# Changing an antibody interface with sirohydrochlorin ferrochelatase

Target, sirohydrochlorin ferrochelatase from Gammaproteobacteria: MKSLLLVAHGSRRAESNIEIATLAARLADKASGEYDIVEHAFLELADPLIPDGIERCIAKGATSVQVIPYFLARGTHVADDIPEQVAIKQAEYPDMDIRITRYLGTSDEMVDVLLTLAR

Starting antibody Fv, numbered sequentially along each chain: VH: EVQLVESGGGLVQPGGSLRLSCAASGFPPSVPGYHWVRQAPGKGLEWVASINTNSGSTSYADSVKGRFTISADTSKNTAYLQMNSLRAEDTAVYYCARGVSRVLLYWGQGTLVTVSS VL: DIQMTQSPSSLSASVGDRVTITCRASQSISRRLAWYQQKPGKAPKLLIYSALSRFSGVPSRFSGSRSGTDFTLTISSLQPEDFATYYCQQTDSYPVTFGQGTKVEIK

Folding the sequences together gives this model.
């Protein structure tokens, strides 16, 4: 089974974290038929943390996990922190296919999205 | 199943040399770190040296720089610690550990090095 | 170099007690901290990495927390097998440094 893990920074503001969970649910609906499992996780400040999010995918029967960084720019979180946590989880499950996609901000559609918002 | 086995410890006189080995098995390529950490009798943990087998980068504690050399042979899944000019204060159990980003995920059983006249 | 100051150096506790061990970094290390357990005559074992995350196989009674440069390991209900020495380690940079250790003994 294929899984997606939507990863955001996390916030002390609960409403922000609910927005991410809601986005993951919408992603699950849209991805139906391609991905069997869609979860979300946070780097810090909210549960689940990234390693726990990966564990949830595995527990539901995932044979692969794609981690999608919900970040607009390449900062230390995208460059260092997310890869570190994924690498540690990969070491715990050496046969698991765990990959990190390009972060949201590198999407080829980003300019079109911004123009749509401006209209 | 991951496994780490240290060997090469023993009794040596001050000024002498020893070579420690750390044989690893079952580790994926995503675990690039080999680390040596020592513990003197009744004391805490002291980091000694590290090598990243992907980059070849090495790092040493100030107390061992110039005397100890860490190396790895990836074809044999083995790391080494060459210890020269040994001193009494080098007496310790030497642990090999494997890790990612300086997190020491798995540890061997340790090998005792005693430096005494 | 980053100094890790661990406290207390030892404590006595009974089975079922809540135990808290603290570790302070001499500078910001973000969440780059690990906790290890070591029993007499045995190698250390990783408990917690990235300040908060339990390693595989670690019981849920172990948890980590962070406030700035202050880090805490908590054992919510001490079990007989938890009597050991605990070490913190910063994972931020070389040279790698450990706290001095906290020995948890039976009361």
């Amino acid at each position: 089974m294929k899984s997606l893990l939507l990863v955001a920074h996390g916030s002390r503001r609960a409403e922000s974290n609910i927005e991410i969970a809601t986005l993951a649910a919408r992603l699950a609906d849209k991805a139906s038929g391609e991905y069997d499992i869609v979860e979300h996780a946070f780097l810090e400040l909210a549960d689940p943390l990234i390693p726990d999010g990966i564990e949830r995918c595995i527990a539901k029967g995932a044979t692969s996990v794609q981690v999608i960084p919900y970040f607009l720019a390449r900062g230390t979180h995208v460059a260092d922190d997310i890869p570190e946590q994924v690498a540690i989880k990969q070491a715990e499950y050496p046969d698991m296919d765990i990959r990190i996609t390009r972060y949201l901000g590198t999407s080829d559609e980003m300019v079109d999205v911004l123009l749509t918002l401006a209209r | 199943e991951v496994q780490l086995v240290e060997s090469g410890g023993g009794l040596v006189q001050p000024g002498g040399s020893l070579r420690l080995s750390c044989a690893a098995s079952g580790f994926p390529p995503s675990v690039p770190g080999y680390h040596w950490v020592r513990q003197a009798p009744g004391k805490g943990l002291e980091w000694v040296a590290s090598i990243n087998t992907n980059s070849g980068s090495t790092s040493y504690a100030d107390s061992v720089k110039g005397r100890f050399t860490i190396s790895a042979d990836t074809s044999k899944n083995t790391a080494y610690l060459q210890m020269n000019s040994l001193r009494a204060e080098d007496t310790a159990v030497y642990y090999c550990a494997r890790g990612v980003s300086r997190v020491l995920l798995y540890w061997g059983q340790g090998t005792l090095v005693t430096v005494s006249s | 170099d980053i100094q890790m100051t661990q406290s207390p150096s030892s404590l006595s506790a009974s089975v079922g007690d809540r135990v808290t061990i603290t570790c302070r970094a001499s500078q910001s290390i973000s969440r780059r901290l690990a906790w290890y357990q070591q029993k007499p005559g045995k190698a250390p074992k990783l408990l917690i990495y990235s300040a908060l995350s339990r390693f595989s196989g670690v019981p849920s009674r172990f948890s980590g927390s962070r406030s700035g440069t202050d880090f805490t390991l908590t054992i919510s209900s001490l079990q007989p097998e938890d009597f050991a020495t605990y070490y913190c380690q910063q994972t931020d940079s070389y040279p790698v440094t450990f706290g001095q250790g906290t020995k948890v003994e039976i009361k």

All structures and binding outcomes described here are computational predictions, and none has been measured.

## Round 1: VH p.Ser101Arg

The change VH p.Ser101Arg is predicted to be tolerated, leaving binding about the same. In CDR-H3, VH Ser101 rests against the target's Glu84. Arginine keeps that contact and reaches Asp80 on the same helix to form a salt bridge. Meanwhile, VL Arg32 loses its salt bridge to Glu84, so the gain and the loss may cancel. The starting sequence remains the working design.

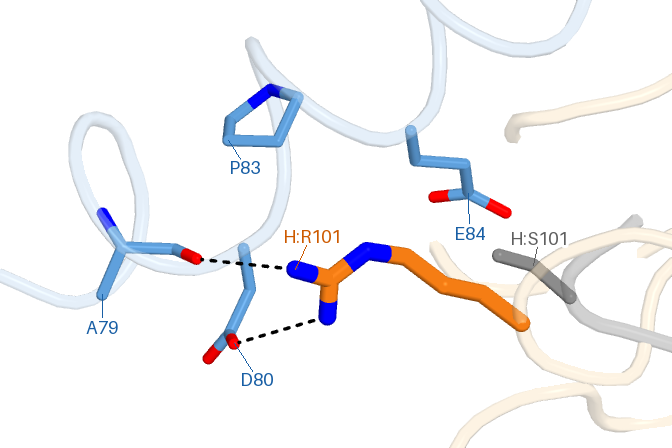
VH p.Ser101Arg beside target Asp80 and Glu84, with the old side chain in gray, the new one in orange and target residues in blue. Here and below, any dashes link polar atoms that lie close in one sampled model; a bond that most other predictions lack is treated as absent in the text.

## Round 2: VH p.Tyr106Phe

Predicted binding is essentially unchanged by VH p.Tyr106Phe. This CDR-H3 tyrosine only grazes the target's Ala91 and Glu92, and phenylalanine makes no lasting contact. VL Leu52 also loses touch with target Leu49. The tyrosine hydroxyl appears to contribute little, and the change is not kept.

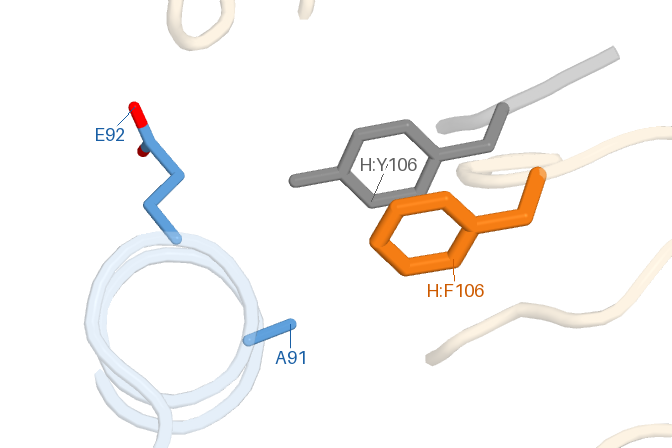
VH p.Tyr106Phe near target Ala91 and Glu92.

## Round 3: VH p.Val103Met / VL p.Phe55Tyr

With VH p.Val103Met / VL p.Phe55Tyr, the antibody is predicted to bind worse. In the working design, VH Val103 of CDR-H3 sits against target Ile88, and VL Phe55 of CDR-L2 lies against Glu92. The variant cannot be placed reliably on the target. A longer, more flexible methionine or an added hydroxyl could disturb the fit, but their effects cannot be separated. Both are dropped.

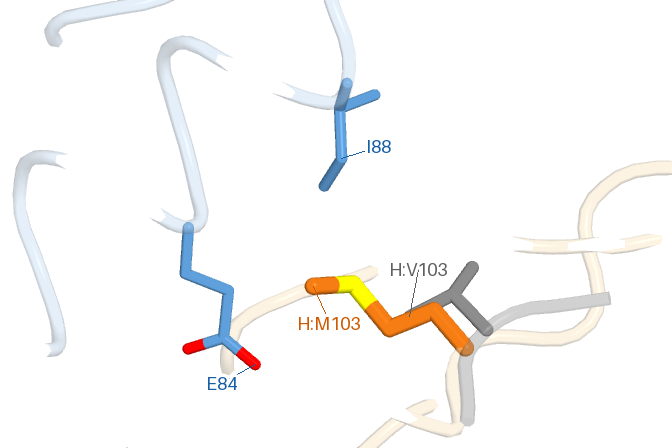
VH p.Val103Met with target Glu84 and Ile88.

## Round 4: VH p.Asn52Asp

The antibody carrying VH p.Asn52Asp is predicted to bind better. Neither asparagine nor aspartate at this CDR-H2 position makes steady contact with the target. Elsewhere, VH Pro28 gains contact with target Ala91, and VL Arg32 gives up its salt bridge to Glu84. An indirect effect on the loops is possible, but the contacts do not explain the gain. VH Asp52 enters the working design.

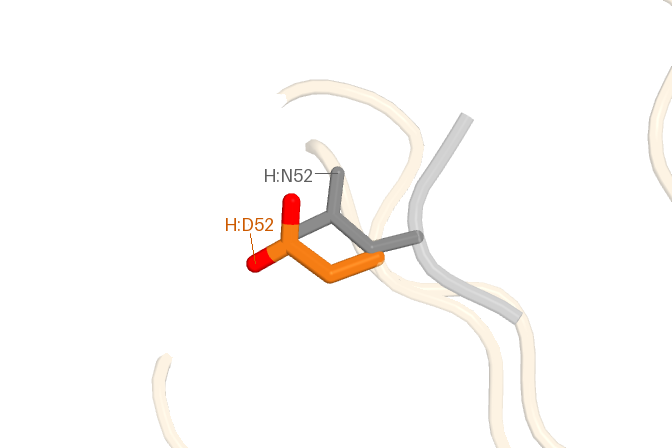
VH p.Asn52Asp, with no target residue close enough to be drawn.

## Round 5: VH p.Leu105Glu

The change VH p.Leu105Glu is predicted to be severely damaging. VH Leu105, in CDR-H3, makes a hydrophobic contact with target Ile88, and the glutamate variant yields no trustworthy model of the complex. A carboxylate here would probably shed water without finding a compensating partner. Leucine stays.

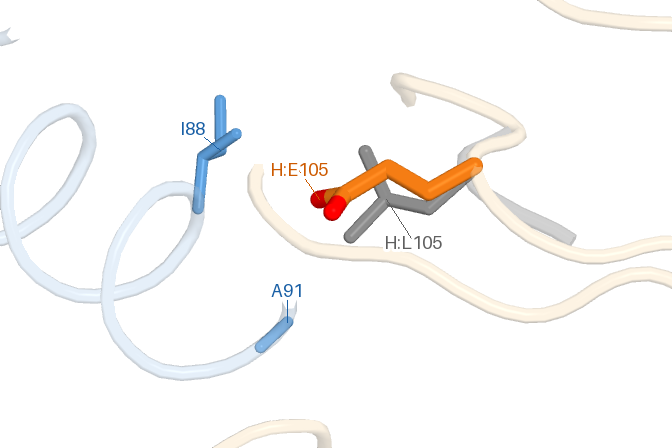
VH p.Leu105Glu laid onto the earlier design's pose, with target Ile88 and Ala91.

## Round 6: VL p.Arg31Phe / VL p.Ser56Tyr

Together, VL p.Arg31Phe / VL p.Ser56Tyr are predicted to make binding much worse. VL Arg31 of CDR-L1 only brushes the target's Leu43 and Glu44, while VL Ser56 of CDR-L2 touches Glu92 and shares a hydrogen bond with it that involves the backbone. With both aromatic replacements, the binding arrangement becomes uncertain. Crowding near Glu92 is plausible, although either change could be responsible. Neither is kept.

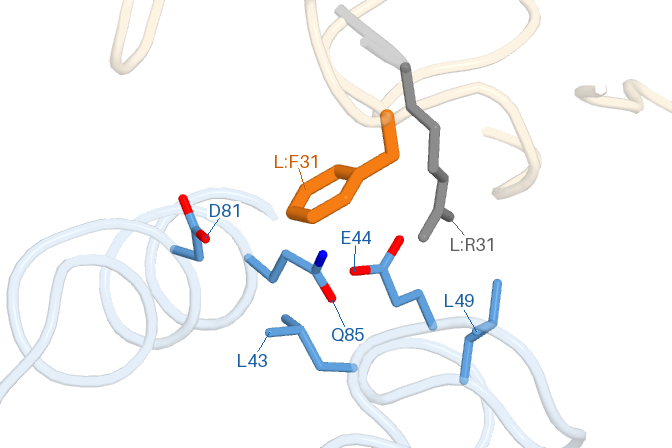
VL p.Arg31Phe with target Leu43, Glu44, Leu49, Asp81 and Gln85.

## Round 7: VL p.Tyr49Ser

The VL p.Tyr49Ser variant is predicted to bind worse. VL Tyr49 belongs to the framework, yet its ring lies against the target's Pro51 and Ile88. Serine scarcely reaches Ile88, and the contacts of VH Leu105 with Ile88 and VH Pro28 with Ala91 also disappear. The salt bridge from VL Arg32 to Glu84 returns, but apparently cannot make up for the lost nonpolar surface. Tyrosine is retained.

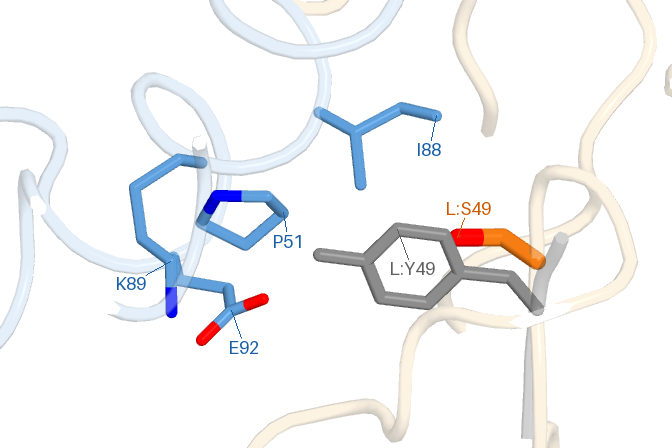
VL p.Tyr49Ser with target Pro51, Ile88, Lys89 and Glu92.

## Round 8: VH p.Leu105Val

A large loss of binding is predicted for VH p.Leu105Val. Where leucine meets target Ile88, valine leaves the complex without a dependable model. Valine is also hydrophobic, but it is shorter and branches closer to the backbone. Taken with the glutamate result, this suggests that the site needs leucine's reach and shape as well as its nonpolar character. The working design is unchanged.

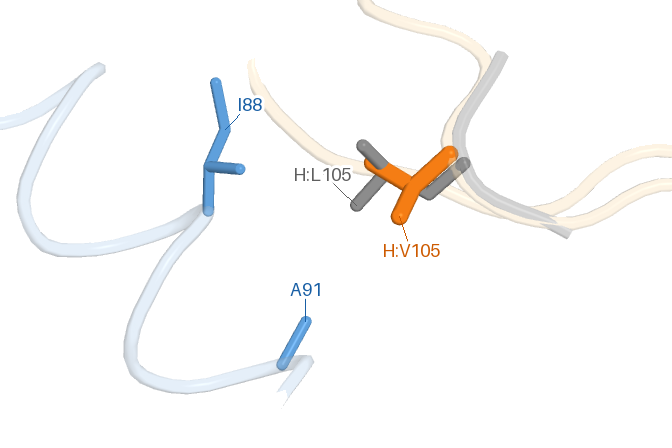
VH p.Leu105Val with target Ile88 and Ala91.

## Round 9: VL p.Tyr49Lys

The change VL p.Tyr49Lys is predicted to be highly damaging. It removes the ring that covers target Pro51 and Ile88, and no convincing placement of the antibody emerges. Like serine, lysine lacks a broad, flat face. It also brings a positive charge to a nonpolar patch near target Lys89, which may explain why it fares even worse. Tyrosine again stays.

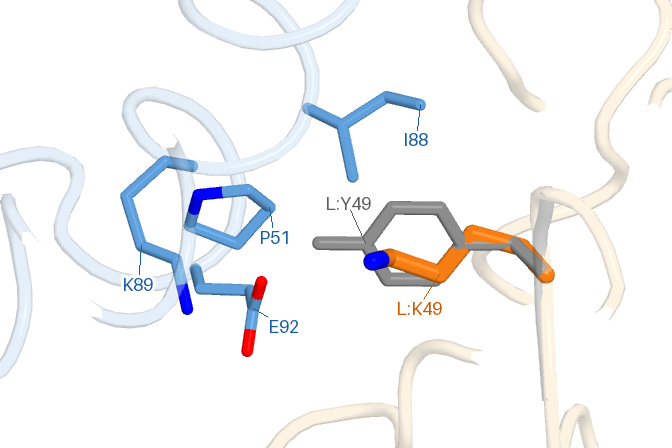
VL p.Tyr49Lys laid onto the earlier design's pose, with target Pro51, Ile88, Lys89 and Glu92.

## Round 10: VH p.Ser101Arg

Made now alongside VH Asp52, VH p.Ser101Arg is predicted to bind far better than the working design. Serine merely touches target Glu84, whereas arginine lies along both Asp80 and Glu84 and forms salt bridges with them. These acids are about a helical turn apart, a spacing that suits a guanidinium group. VH Val103 also gains contact with Glu84, and VL Arg31 with Glu44.

In round 1, the same arginine bridged only to Asp80, and VL Arg32 lost its bridge to Glu84. Here that bridge is already absent, so the arginine may bring its benefit without the earlier cost. VH Arg101 is carried forward.

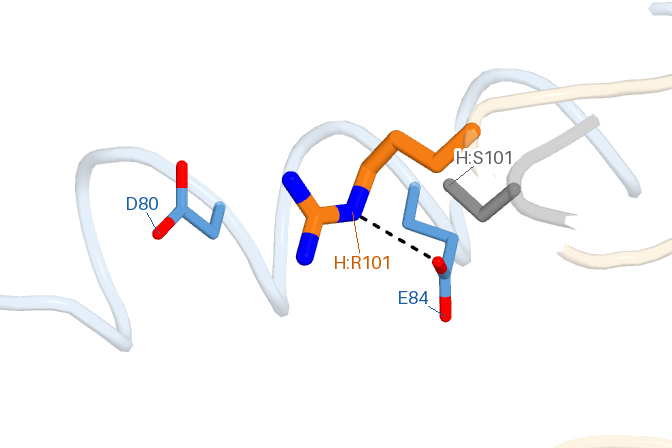
VH p.Ser101Arg with target Asp80 and Glu84.

## Round 11: VL p.Arg32Tyr

Binding is predicted to be much worse with VL p.Arg32Tyr. This CDR-L1 arginine forms a salt bridge with target Asp81. Tyrosine offers a hydrogen bond to Asp81 and contact with Glu84, but no charge. VH Val100 loses Glu84 and Ile88, and VH Ser30 loses Ala87. New contacts from VH Pro28 to Pro94 and VL Ser56 to Glu92 do not rescue the variant. The acidic surface seems to favor a cation here, and arginine is kept.

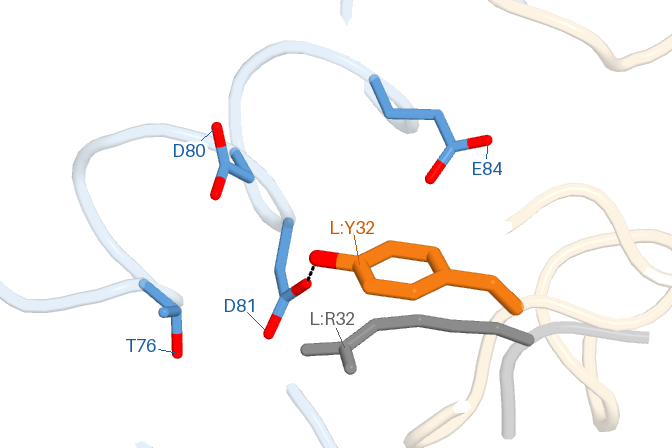
VL p.Arg32Tyr with target Thr76, Asp80, Asp81 and Glu84.

## Round 12: VH p.Ser30Phe

The change VH p.Ser30Phe is predicted to be damaging. In CDR-H1, VH Ser30 nestles against target Ala87 and Gln90 and hydrogen-bonds to the backbone of Ala87. Phenylalanine keeps only the Gln90 contact, although VH Pro28 picks up Pro94. A small polar side chain probably fits this close approach to the helix better than a ring does. Serine remains.

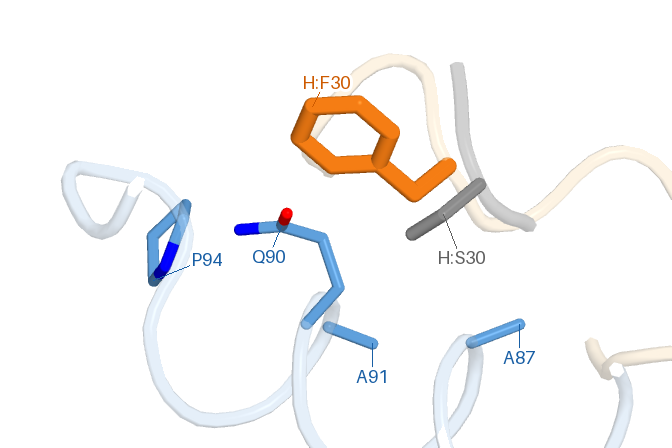
VH p.Ser30Phe with target Ala87, Gln90, Ala91 and Pro94.

## Round 13: VL p.Ser30Phe / VL p.Arg31Asn

The pair VL p.Ser30Phe / VL p.Arg31Asn is predicted to be advantageous. In CDR-L1, VL Ser30 hardly reaches target Glu44, whereas phenylalanine lies against Leu43, Glu44, His77 and Asp81, spanning a loop and a helix. Next door, VL Arg31 touches Glu44 and hydrogen-bonds to the backbone of Leu43, while asparagine only skims those residues. The ring may fill unused space well enough to outweigh the lost bond, but neither change is tested alone. Both join the working design.

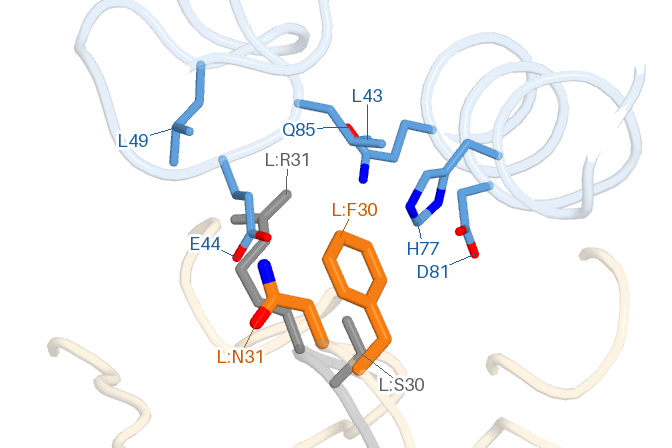
VL p.Ser30Phe / VL p.Arg31Asn with target Leu43, Glu44, Leu49, His77, Asp81 and Gln85.

## Round 14: VH p.Ser30Glu / VL p.Arg32Pro

The combination VH p.Ser30Glu / VL p.Arg32Pro is predicted to bind far worse. Beforehand, VH Ser30 touches target Gln90, and VL Arg32 makes a hydrogen bond to Thr76 and a salt bridge to Asp81. Afterwards, the antibody's position cannot be modelled with confidence. Proline cannot supply arginine's bonds and may bend CDR-L1, while glutamate adds bulk and charge beside the helix. Either could contribute, and both are discarded.

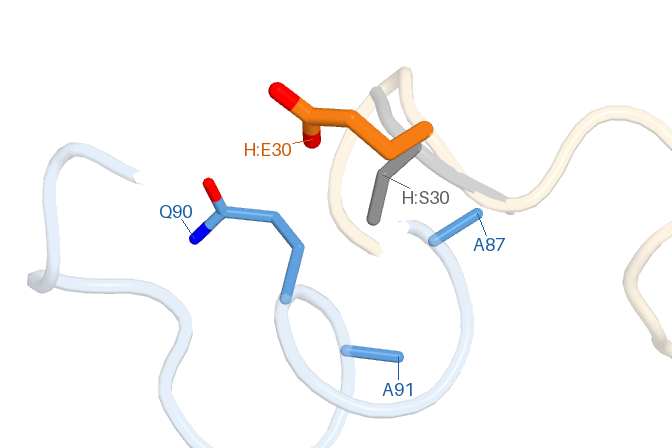
VH p.Ser30Glu with target Ala87, Gln90 and Ala91.

## Round 15: VH p.Arg101Glu

Reversing the charge with VH p.Arg101Glu is predicted to be severely damaging. The arginine's salt bridges to target Asp80 and Glu84 are no longer possible, and no reliable complex is obtained. Repulsion between carboxylates is the likely cause, consistent with neutral serine being workable here and arginine matching or surpassing it. Arginine stays.

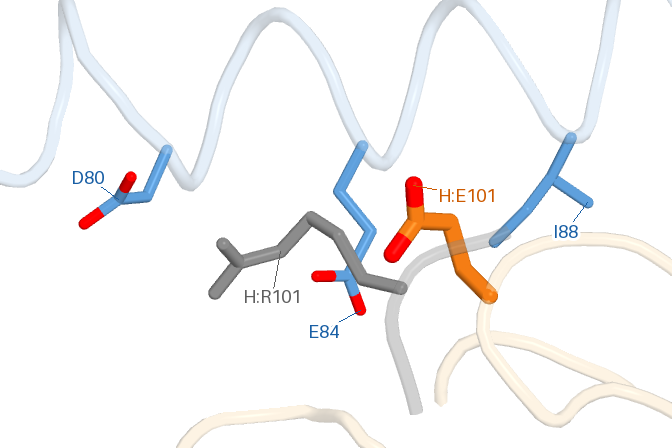
VH p.Arg101Glu with target Asp80, Glu84 and Ile88.

## Round 16: VL p.Tyr49Phe / VL p.Ser50Leu

With VL p.Tyr49Phe / VL p.Ser50Leu, predicted binding is much worse. Phenylalanine preserves the tyrosine's contacts with target Pro51 and Ile88, and leucine in CDR-L2 adds Ile88 to the serine's contact with Gln85.

The surrounding interface shifts, however. VH Arg101 no longer lies against Asp80, VH Val100 loses Glu84, and VH Pro28 moves from Ala91 to Pro94. VH Val31 gains Ala91, and VL Arg32 bridges to Glu84 again. The bulkier leucine may displace the helix from CDR-H3, though the missing tyrosine hydroxyl could also matter. Neither change is retained.

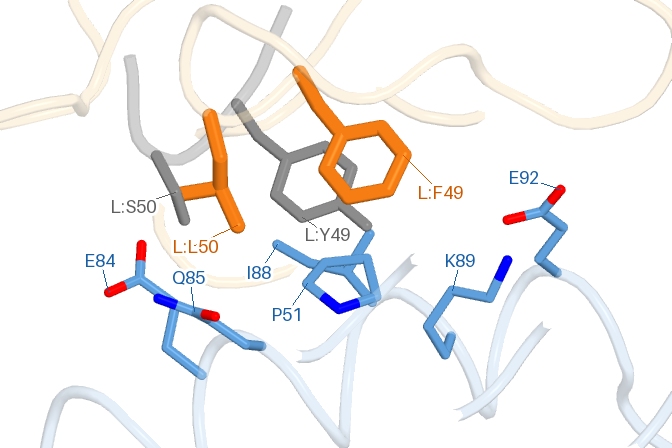
VL p.Tyr49Phe / VL p.Ser50Leu with target Pro51, Glu84, Gln85, Ile88, Lys89 and Glu92.

## The resulting design

The best design is that of round 13, carrying VH p.Asn52Asp / VH p.Ser101Arg / VL p.Ser30Phe / VL p.Arg31Asn. It is predicted to bind far better than the starting antibody, and its interface is modelled with confidence.

Final sequence: VH: EVQLVESGGGLVQPGGSLRLSCAASGFPPSVPGYHWVRQAPGKGLEWVASIDTNSGSTSYADSVKGRFTISADTSKNTAYLQMNSLRAEDTAVYYCARGVRRVLLYWGQGTLVTVSS VL: DIQMTQSPSSLSASVGDRVTITCRASQSIFNRLAWYQQKPGKAPKLLIYSALSRFSGVPSRFSGSRSGTDFTLTISSLQPEDFATYYCQQTDSYPVTFGQGTKVEIK

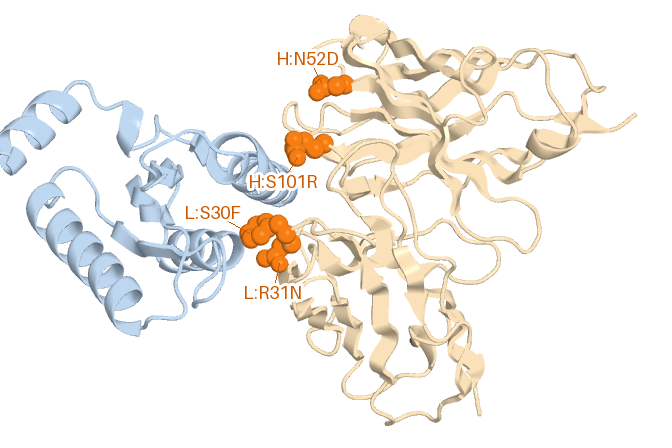
The whole final complex, with the target in pale blue, the antibody in pale orange and the side chains that differ from the start as orange spheres.

## What this target wants from a binder

The predictions favor positive charge opposite the target's acidic helical face, with VH Arg101 pairing with Asp80 and Glu84, and VL Arg32 with Asp81. VL Arg66 also keeps a salt bridge to Glu44, though its importance is untested.

Around target Ile88, they favor closely fitted hydrophobic side chains: VH Val100, Val103 and Leu105, together with VL Phe55 and the ring of VL Tyr49, which also covers Pro51. Toward the edges, the preferred design places VL Phe30, accompanied by VL Asn31, between Leu43 and His77. It keeps small serines at VH 30, VL 50 and VL 56, facing Gln90, Gln85 and Glu92 respectively, though only the first is tested alone. VH Asp52 is favored without any direct contact.

The predictions argue against an acid at VH 101, loss of the cation at VL 32, charged or shortened side chains at VH 105 and VL 49, and a bulky ring at VH 30. New contacts tend not to help when they come at the expense of CDR-H3's fit against the target helix.